How does a small binder hold on to a surface where greasy side chains lie among charges of both signs? Covering nonpolar groups is usually favorable, but stripping water from a charge is costly unless a partner takes its place. That is the problem a nanobody faces at this site on a CENP-V/GFA domain-containing protein.

Target sequence: MSQASPVYQGSCLCQGIRYEIKGDIGDIIQCHCQRCRKANGTAFATNAPINSTDFKITQGEDLVKKFAVNGVYRWFCSECGSPLISSRDAQPELYRLRIGTLDTPLDQKPTMHIFAASKAEWESICDNLPQYDERP

Starting nanobody: QLQLVESGGGLVQPGGSLRLSCEASGFSSGMYDSGWYRQAPGKQRELVAYIYWTSFKIYADSVKGRFTISRDNAKNTVYLQMNSLRPEDTAIYYCAKVEIYDGDDDEIYWGKGTPVTVSS

Modelled complex:
């Protein structure tokens, strides 16, 4: 008896990059660390882990640009700037997906806030999710 | 002072089972990713199974349905249950522990390895 893997599709703002995920998306985490805030231009990043072998760019591979800091790569669209994933050389099997780029509806909710000690002073967390200064 | 000690390897016949253990000591009380990797002679080290700090699990395609990663945080131990073993699973198996954050430092700690041989 086989179980079909879920399939998700996503894209950047300009639609030049399209991707597909054939597999599970892990728990959704809201990360308030300064690097996430700067990389996304937001109060926090909304990320979830995926298996890198489940991820495929189906259009616009040549538009993907990667910014590297200490072996951490943030992938973004070179035309529109949309951040897509982050990856690490030391853990090539794991990508951290920027959930906001999904086009397929996702029936999952964020589970927690991490690095809340680095939260922007102008931001207020108004949900009842657990908050961790760094990680639980 | 930090140590990862693998155990449970050995010689087994095709179709057999082994359970690997990786006991960690000296690590701070944070949450870490853990994983099992393997390296056959003359090959590059490859992922076998990985468990994210939130318990999301990843398996190499070659072991899906046969291997199971699990952990016991109270014992600081990560396990790899290996069923339906094949000669192609012969390798030295390494435990890894990874400190995860969006920081400047990316730290991965490796065990010394435990050999697994699958042959008649």
């Amino acid at each position: 008896m086989s179980q079909a893997s879920p399939v998700y599709q996503g894209s950047c703002l300009c639609q030049g990059i399209r991707y597909e995920i054939k597999g599970d998306i892990g728990d959704i985490i809201q990360c308030h660390c300064q690097r996430c805030r700067k990389a996304n231009g937001t109060a926090f990043a909304t990320n979830a882990p995926i298996n890198s072998t489940d991820f495929k760019i189906t259009q616009g591979e040549d538009l993907v640009k990667k910014f590297a800091v200490n072996g951490v790569y943030r992938w973004f669209c070179s035309e529109c700037g949309s951040p897509l994933i982050s990856s690490r050389d030391a853990q090539p099997e794991l990508y951290r997906l920027r959930i906001g780029t999904l086009d397929t509806p996702l029936d999952q909710k964020p589970t927690m806030h991490i690095f809340a000690a680095s939260k922007a002073e102008w931001e207020s967390i108004c949900d009842n999710l657990p908050q961790y200064d760094e990680r639980p | 002072q930090l140590q990862l000690v693998e155990s449970g390897g050995g010689l087994v016949q095709p179709g057999g089972s082994l359970r690997l253990s990786c006991e960690a000591s000296g690590f701070s009380s944070g949450m870490y990713d853990s994983g099992w990797y393997r390296q056959a002679p003359g090959k590059q080290r490859e992922l076998v199974a990985y468990i994210y700090w939130t318990s999301f699990k990843i398996y190499a395609d070659s072991v899906k349905g046969r291997f199971t990663i699990s952990r016991d945080n109270a014992k600081n131990t990560v396990y790899l249950q290996m069923n339906s073993l094949r000669p192609e699973d012969t390798a030295i198996y390494y435990c890894a522990k990874v400190e995860i954050y969006d920081g400047d430092d990316d730290e991965i700690y490796w065990g010394k390895g435990t050999p697994v041989t699958v042959s008649s």

All structures and binding changes here are computed, not measured. Numbering runs sequentially along each chain rather than by an antibody scheme. Each design is built on and compared with the reference, the best nanobody so far.

We begin with Y52R and D106R. The binder's Tyr52, in CDR2, rests on target Pro49 and Leu94, while its CDR3 Asp106 forms a salt bridge with target Arg88. How does this pair look for binding?

Prediction: Very poor; binding deteriorates sharply. No reliable pose emerges. Arginine at 106 may repel Arg88, though either edit could be responsible.

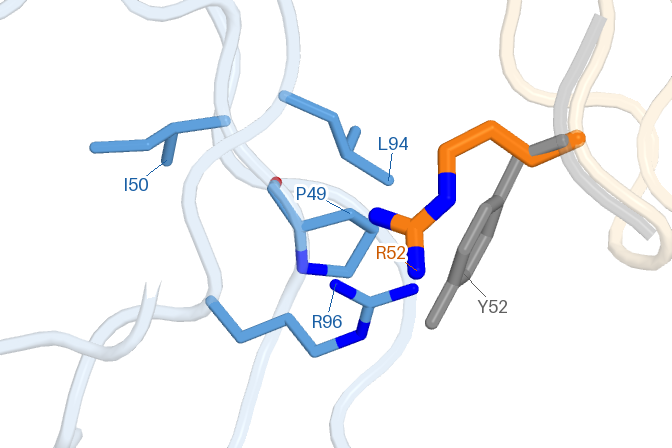
Y52R laid onto the reference pose near target Pro49, Leu94 and Arg96, with the old side chain gray, the new orange and target residues blue. Dashes in these pictures mark polar contacts in a single prediction; only those that persist from model to model count as bonds in the text.

Next come I58Y and Y101W. Binder Ile58, in CDR2, touches target Asn51, Glu93 and Leu94; Tyr101, in CDR3, meets target Phe115 and Arg135 and makes a backbone hydrogen bond with Arg88. Is this design worse than the reference?

Prediction: Yes, far worse. Its placement is uncertain, but both side chains grow, so crowding is plausible.

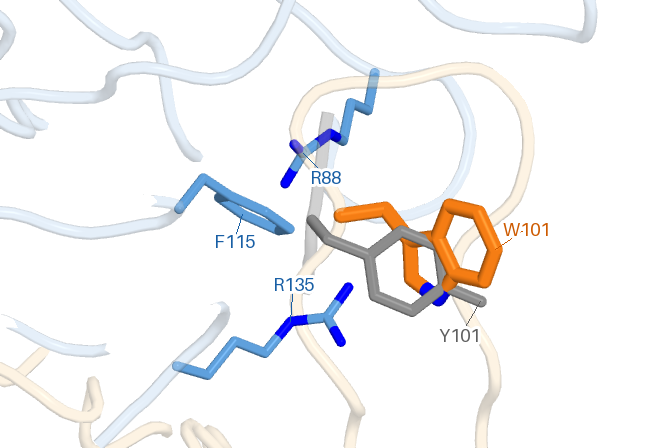
Y101W beside target Arg88, Phe115 and Arg135.

Consider F56N with G103R. Binder Phe56, in CDR2, lies against target Asp24, Gly26, Pro49 and Ile50, whereas Gly103, in CDR3, only grazes target Arg35. Does the design gain or lose affinity?

Prediction: It loses a great deal. There is no dependable pose, but a small amide probably cannot replace the ring's broad packing.

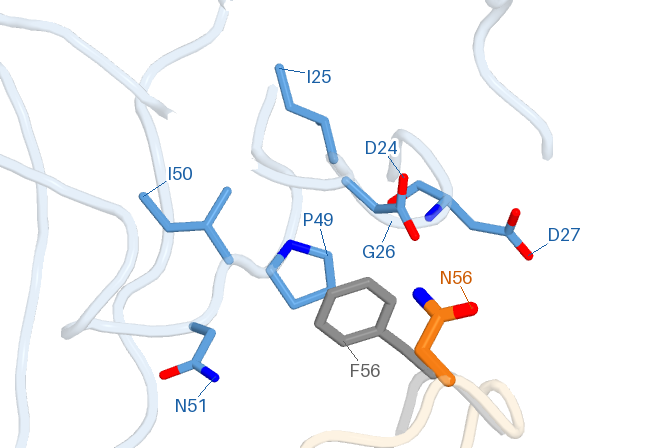
F56N laid onto the reference pose near target Asp24, Gly26, Pro49 and Ile50.

F56A and I58N change that same ring and the isoleucine lying on target Leu94. Is binding preserved?

Prediction: No, it is greatly reduced. The nanobody finds no clear position, perhaps because neighboring hydrophobic contacts disappear together.

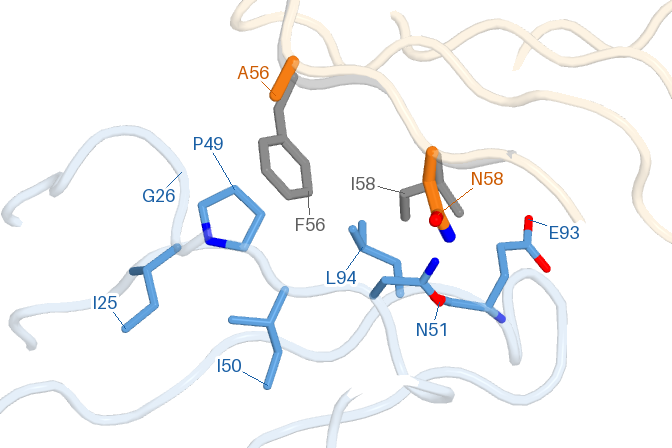
F56A and I58N laid onto the reference pose near target Pro49, Ile50 and Leu94.

D33S replaces the CDR1 aspartate that hydrogen-bonds to target Gln91, and I58Y replaces the isoleucine beside target Asn51. How does binding look?

Prediction: Very poor; it falls steeply. No convincing pose results. Serine may be too short to reach Gln91, or tyrosine too bulky to fit.

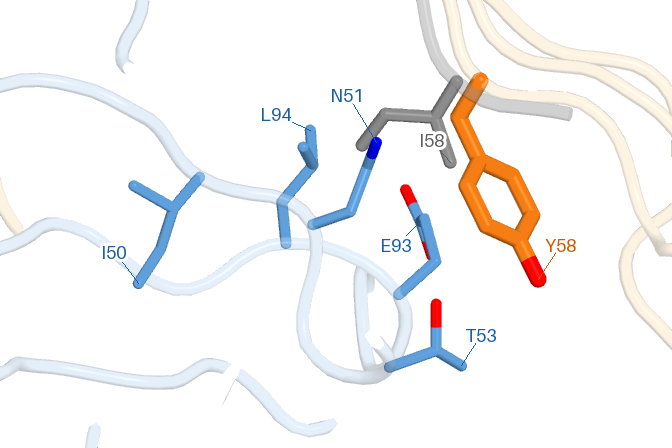
I58Y among target Asn51, Glu93 and Leu94.

F56K and D106Y exchange the ring on target Pro49 and the acid paired with target Arg88. Does this design bind less well than the reference?

Prediction: Yes, it is worse. The geometry is unresolved; lost ring packing and lost charge pairing could both contribute.

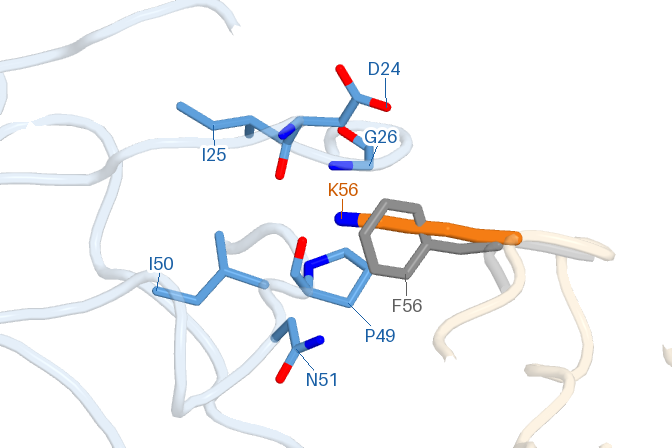
F56K laid onto the reference pose near target Asp24, Pro49 and Ile50.

Now take Y52E and W53F in CDR2. Tyr52 covers target Pro49 and Leu94, and its neighbor Trp53 touches target Ile29, Met112 and Pro136. Does affinity rise or fall?

Prediction: It rises greatly, and both edits enter the reference. Binder Glu52 keeps the Pro49 contact and forms a salt bridge with target Arg96, while Phe53 sits against target Ile29 and Ile114. Binder Thr54 gains contact with Met112, although Asp33 loses its hydrogen bond. Pairing with Arg96 is a likely benefit, and would also fit the poor result with arginine at 52, but the smaller ring may share the credit.

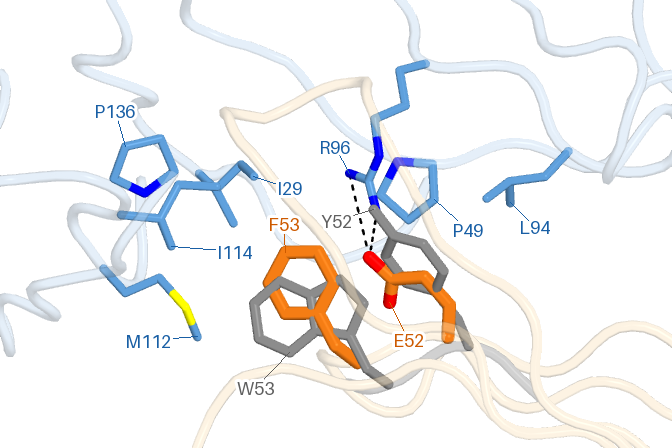
Y52E and W53F with target Ile29, Pro49, Arg96 and Ile114.

F56S and D106E again alter the binder's partners for target Pro49 and Arg88. Does binding survive intact?

Prediction: No, it is much reduced. The nanobody docks differently: Ser56 merely brushes target Gln34, and Glu106 lies on target Phe115 and Arg135, near the like charge of Glu134. Losing the ring may unseat CDR2.

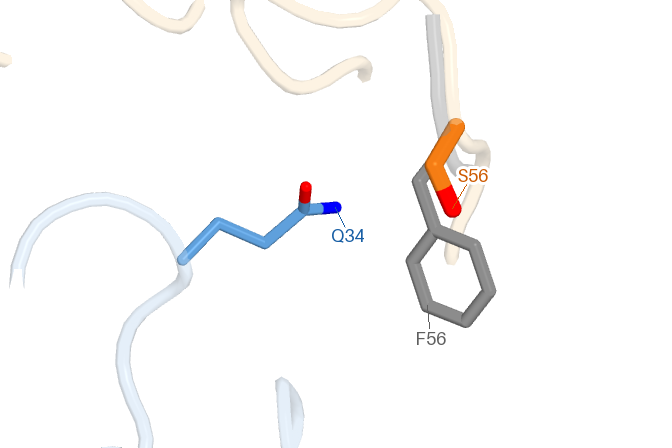
F56S near target Gln34, with the old binder laid onto the new pose.

Y50D replaces a CDR2 tyrosine that leans on and hydrogen-bonds to target Gln91, while F56S replaces the ring over target Pro49. What is the outlook for binding?

Prediction: Bleak; it weakens greatly. In a different pose, binder Asp50 has no lasting partner and Ser56 hydrogen-bonds to target Gln34, apparently a poor trade for aromatic packing.

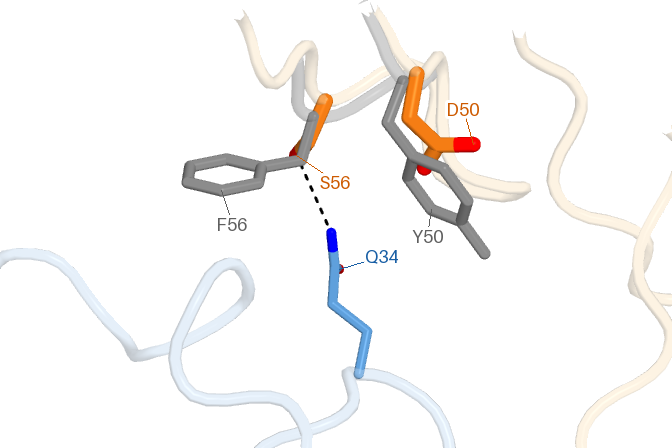
F56S and Y50D with target Gln34, the old binder laid onto the new pose.

Y50W and D106E change the binder residues facing target Gln91 and Arg88. Is this design worse than the reference?

Prediction: No, they are comparable, and the reference stays. Trp50 keeps both packing and hydrogen bonding with Gln91; Glu106 keeps the salt bridge and touches target Ala90. Each seems to do its predecessor's job.

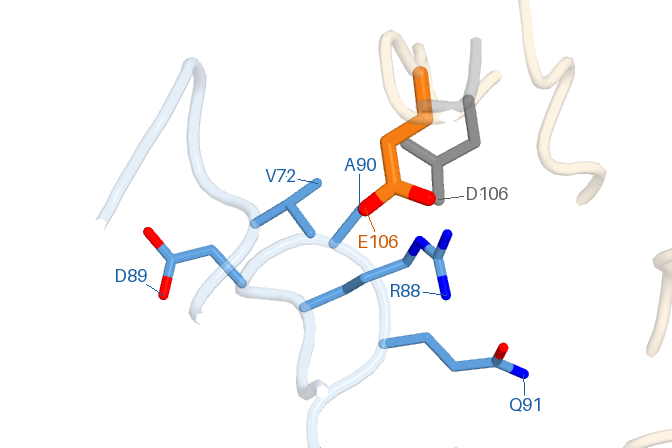
D106E beside target Arg88 and Ala90.

Turn to T54P and G103S. Binder Thr54, in CDR2, touches target Asp27 and Met112, while Gly103 has no steady partner. Is affinity gained or lost?

Prediction: It is lost. Pro54 keeps those contacts and Ser103 hydrogen-bonds to target Arg74, but the pose shifts, parting binder Phe53 from target Ile114 and binder Asp102 from target Cys33. Both edits restrict the backbone, which may misalign the loops.

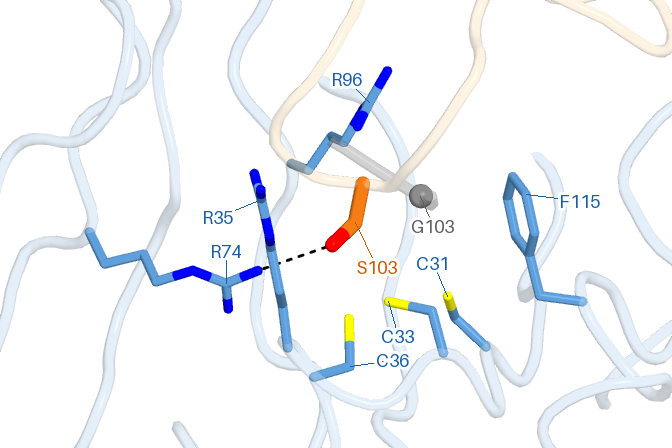
G103S near target Cys33, Arg35 and Arg74.

M31R and Y32S lie in CDR1, where Met31 now touches target Ile114 and Tyr32 makes no persistent contact. Is binding preserved?

Prediction: Preserved and improved, so both edits join the reference. Arg31 rests on target Pro136, and Ser32 stays unengaged. Binder Asp33 and Asp102 gain hydrogen bonds to target Gln91 and Ser118 respectively, and Ile100 meets target Arg88, while binder Tyr50 and Thr54 lose some packing. The benefit may be indirect, through resettling of the loops.

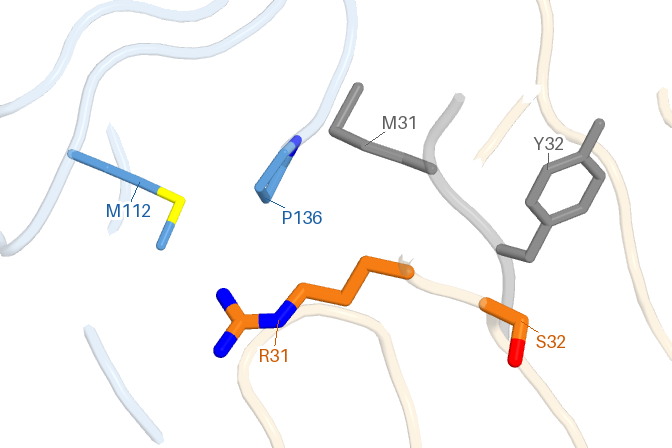
M31R and Y32S near target Met112 and Pro136, with the old binder laid onto the new pose.

R31N and F56M replace the arginine on target Pro136 and the ring spanning target Asp24, Gly26, Pro49 and Ile50. How does binding fare?

Prediction: Badly; it drops sharply. Asn31 still reaches Pro136, but Met56 holds only Pro49 and Ile50, and binder Phe53 leaves target Ile29. A flexible hydrophobic chain may be no substitute for a flat ring.

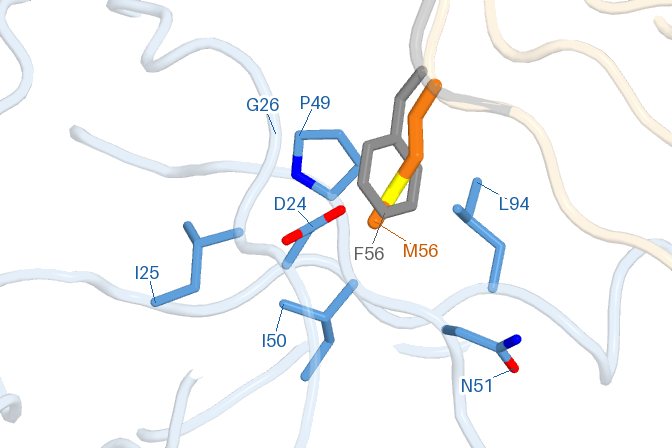
F56M with target Asp24, Gly26, Pro49 and Ile50.

D105N and D106S neutralize CDR3 acids: Asp105 hydrogen-bonds to target Asn70, and Asp106 pairs with target Arg88. Is binding worse than in the reference?

Prediction: No, it is about the same, and neither edit is kept. Asn105 retains the hydrogen bond, while Ser106 scarcely reaches Arg88. A salt bridge gained between binder Asp104 and target Arg35 may compensate.

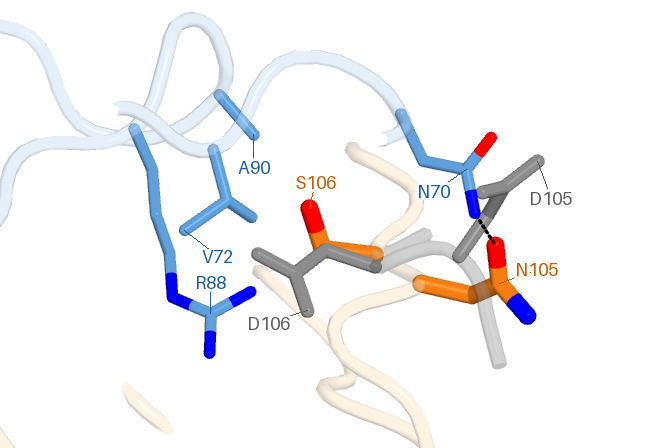
D105N and D106S near target Asn70 and Arg88.

With T54M and D105H, we replace a threonine that now only skims target Asp27, Ile29, Pro49 and Met112, and the aspartate bonded to target Asn70. Which way does affinity move?

Prediction: Far downward. Met54 presses on Met112, His105 hardly meets Asn70, and binder Phe53 loses target Ile29 and Arg96. Extra bulk may displace the neighboring ring, compounding the lost hydrogen bond.

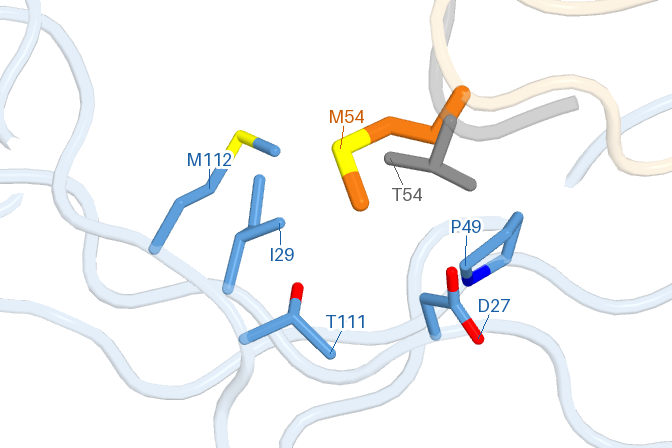
T54M among target Asp27, Ile29 and Met112.

Consider F53Y and I100D. Binder Phe53 nestles among target Ile29, Arg96, Met112, Ile114, Arg135 and Pro136; Ile100, in CDR3, lies against target Arg88 and Arg135. Does binding hold up?

Prediction: No, it is reduced. Asp100 forms salt bridges with Arg88 and Arg135, yet Tyr53 loses Ile29, Arg96 and Met112. The hydroxyl may suit this largely nonpolar patch poorly, outweighing the new charge pairs.

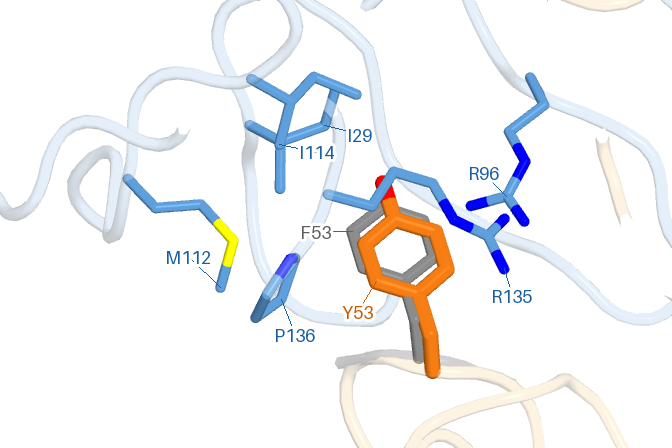
F53Y with target Ile29, Arg96, Met112 and Ile114.

I58Y and D105L replace the isoleucine on target Asn51, Glu93 and Leu94 and the aspartate at target Asn70. How does this combination look?

Prediction: Very poor; binding deteriorates greatly. No trustworthy pose appears. Leucine's side chain cannot hydrogen-bond, and tyrosine at 58 again accompanies a large loss, suggesting limited room.

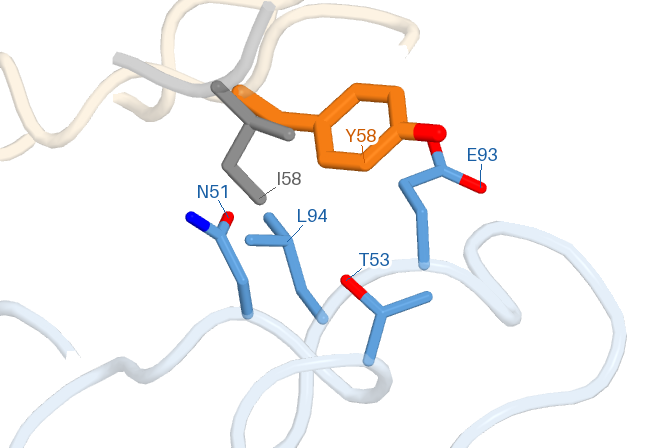
I58Y beside target Asn51, Glu93 and Leu94.

The best design overall carries M31R, Y32S, Y52E and W53F, and is predicted to bind far better than the start, with a confidently modelled interface.

Its sequence: QLQLVESGGGLVQPGGSLRLSCEASGFSSGRSDSGWYRQAPGKQRELVAYIEFTSFKIYADSVKGRFTISRDNAKNTVYLQMNSLRPEDTAIYYCAKVEIYDGDDDEIYWGKGTPVTVSS

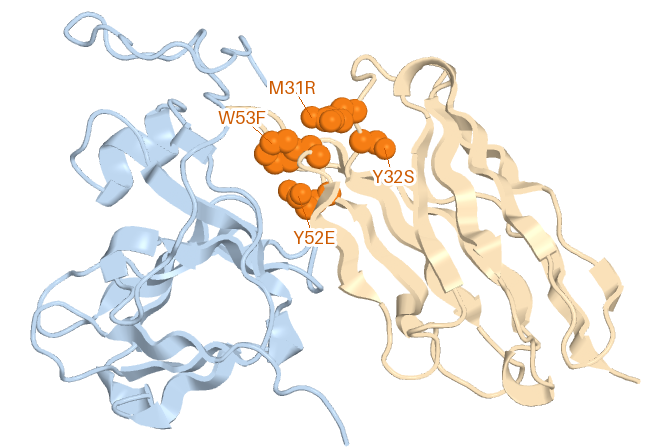
The final complex, with the target pale blue, the binder pale orange and side chains that differ from the start as orange spheres.

So what does this target want? The predictions favor a CDR2 with phenylalanine at 56 over target Pro49 and Ile50, isoleucine at 58 against target Leu94, and glutamate at 52 facing target Arg96 alongside phenylalanine at 53. Position 50 suits an aromatic that can hydrogen-bond to target Gln91, and CDR1 does better with Arg31 and Ser32 together. CDR3 appears more forgiving, accepting aspartate or asparagine at 105 and an acid or serine at 106.

Because the edits come in pairs, individual assignments remain inferences. Still, the predictions argue against replacing binder Phe56, putting tyrosine at 53 or 58, enlarging or stiffening position 54, and facing the target's arginines with more positive charge.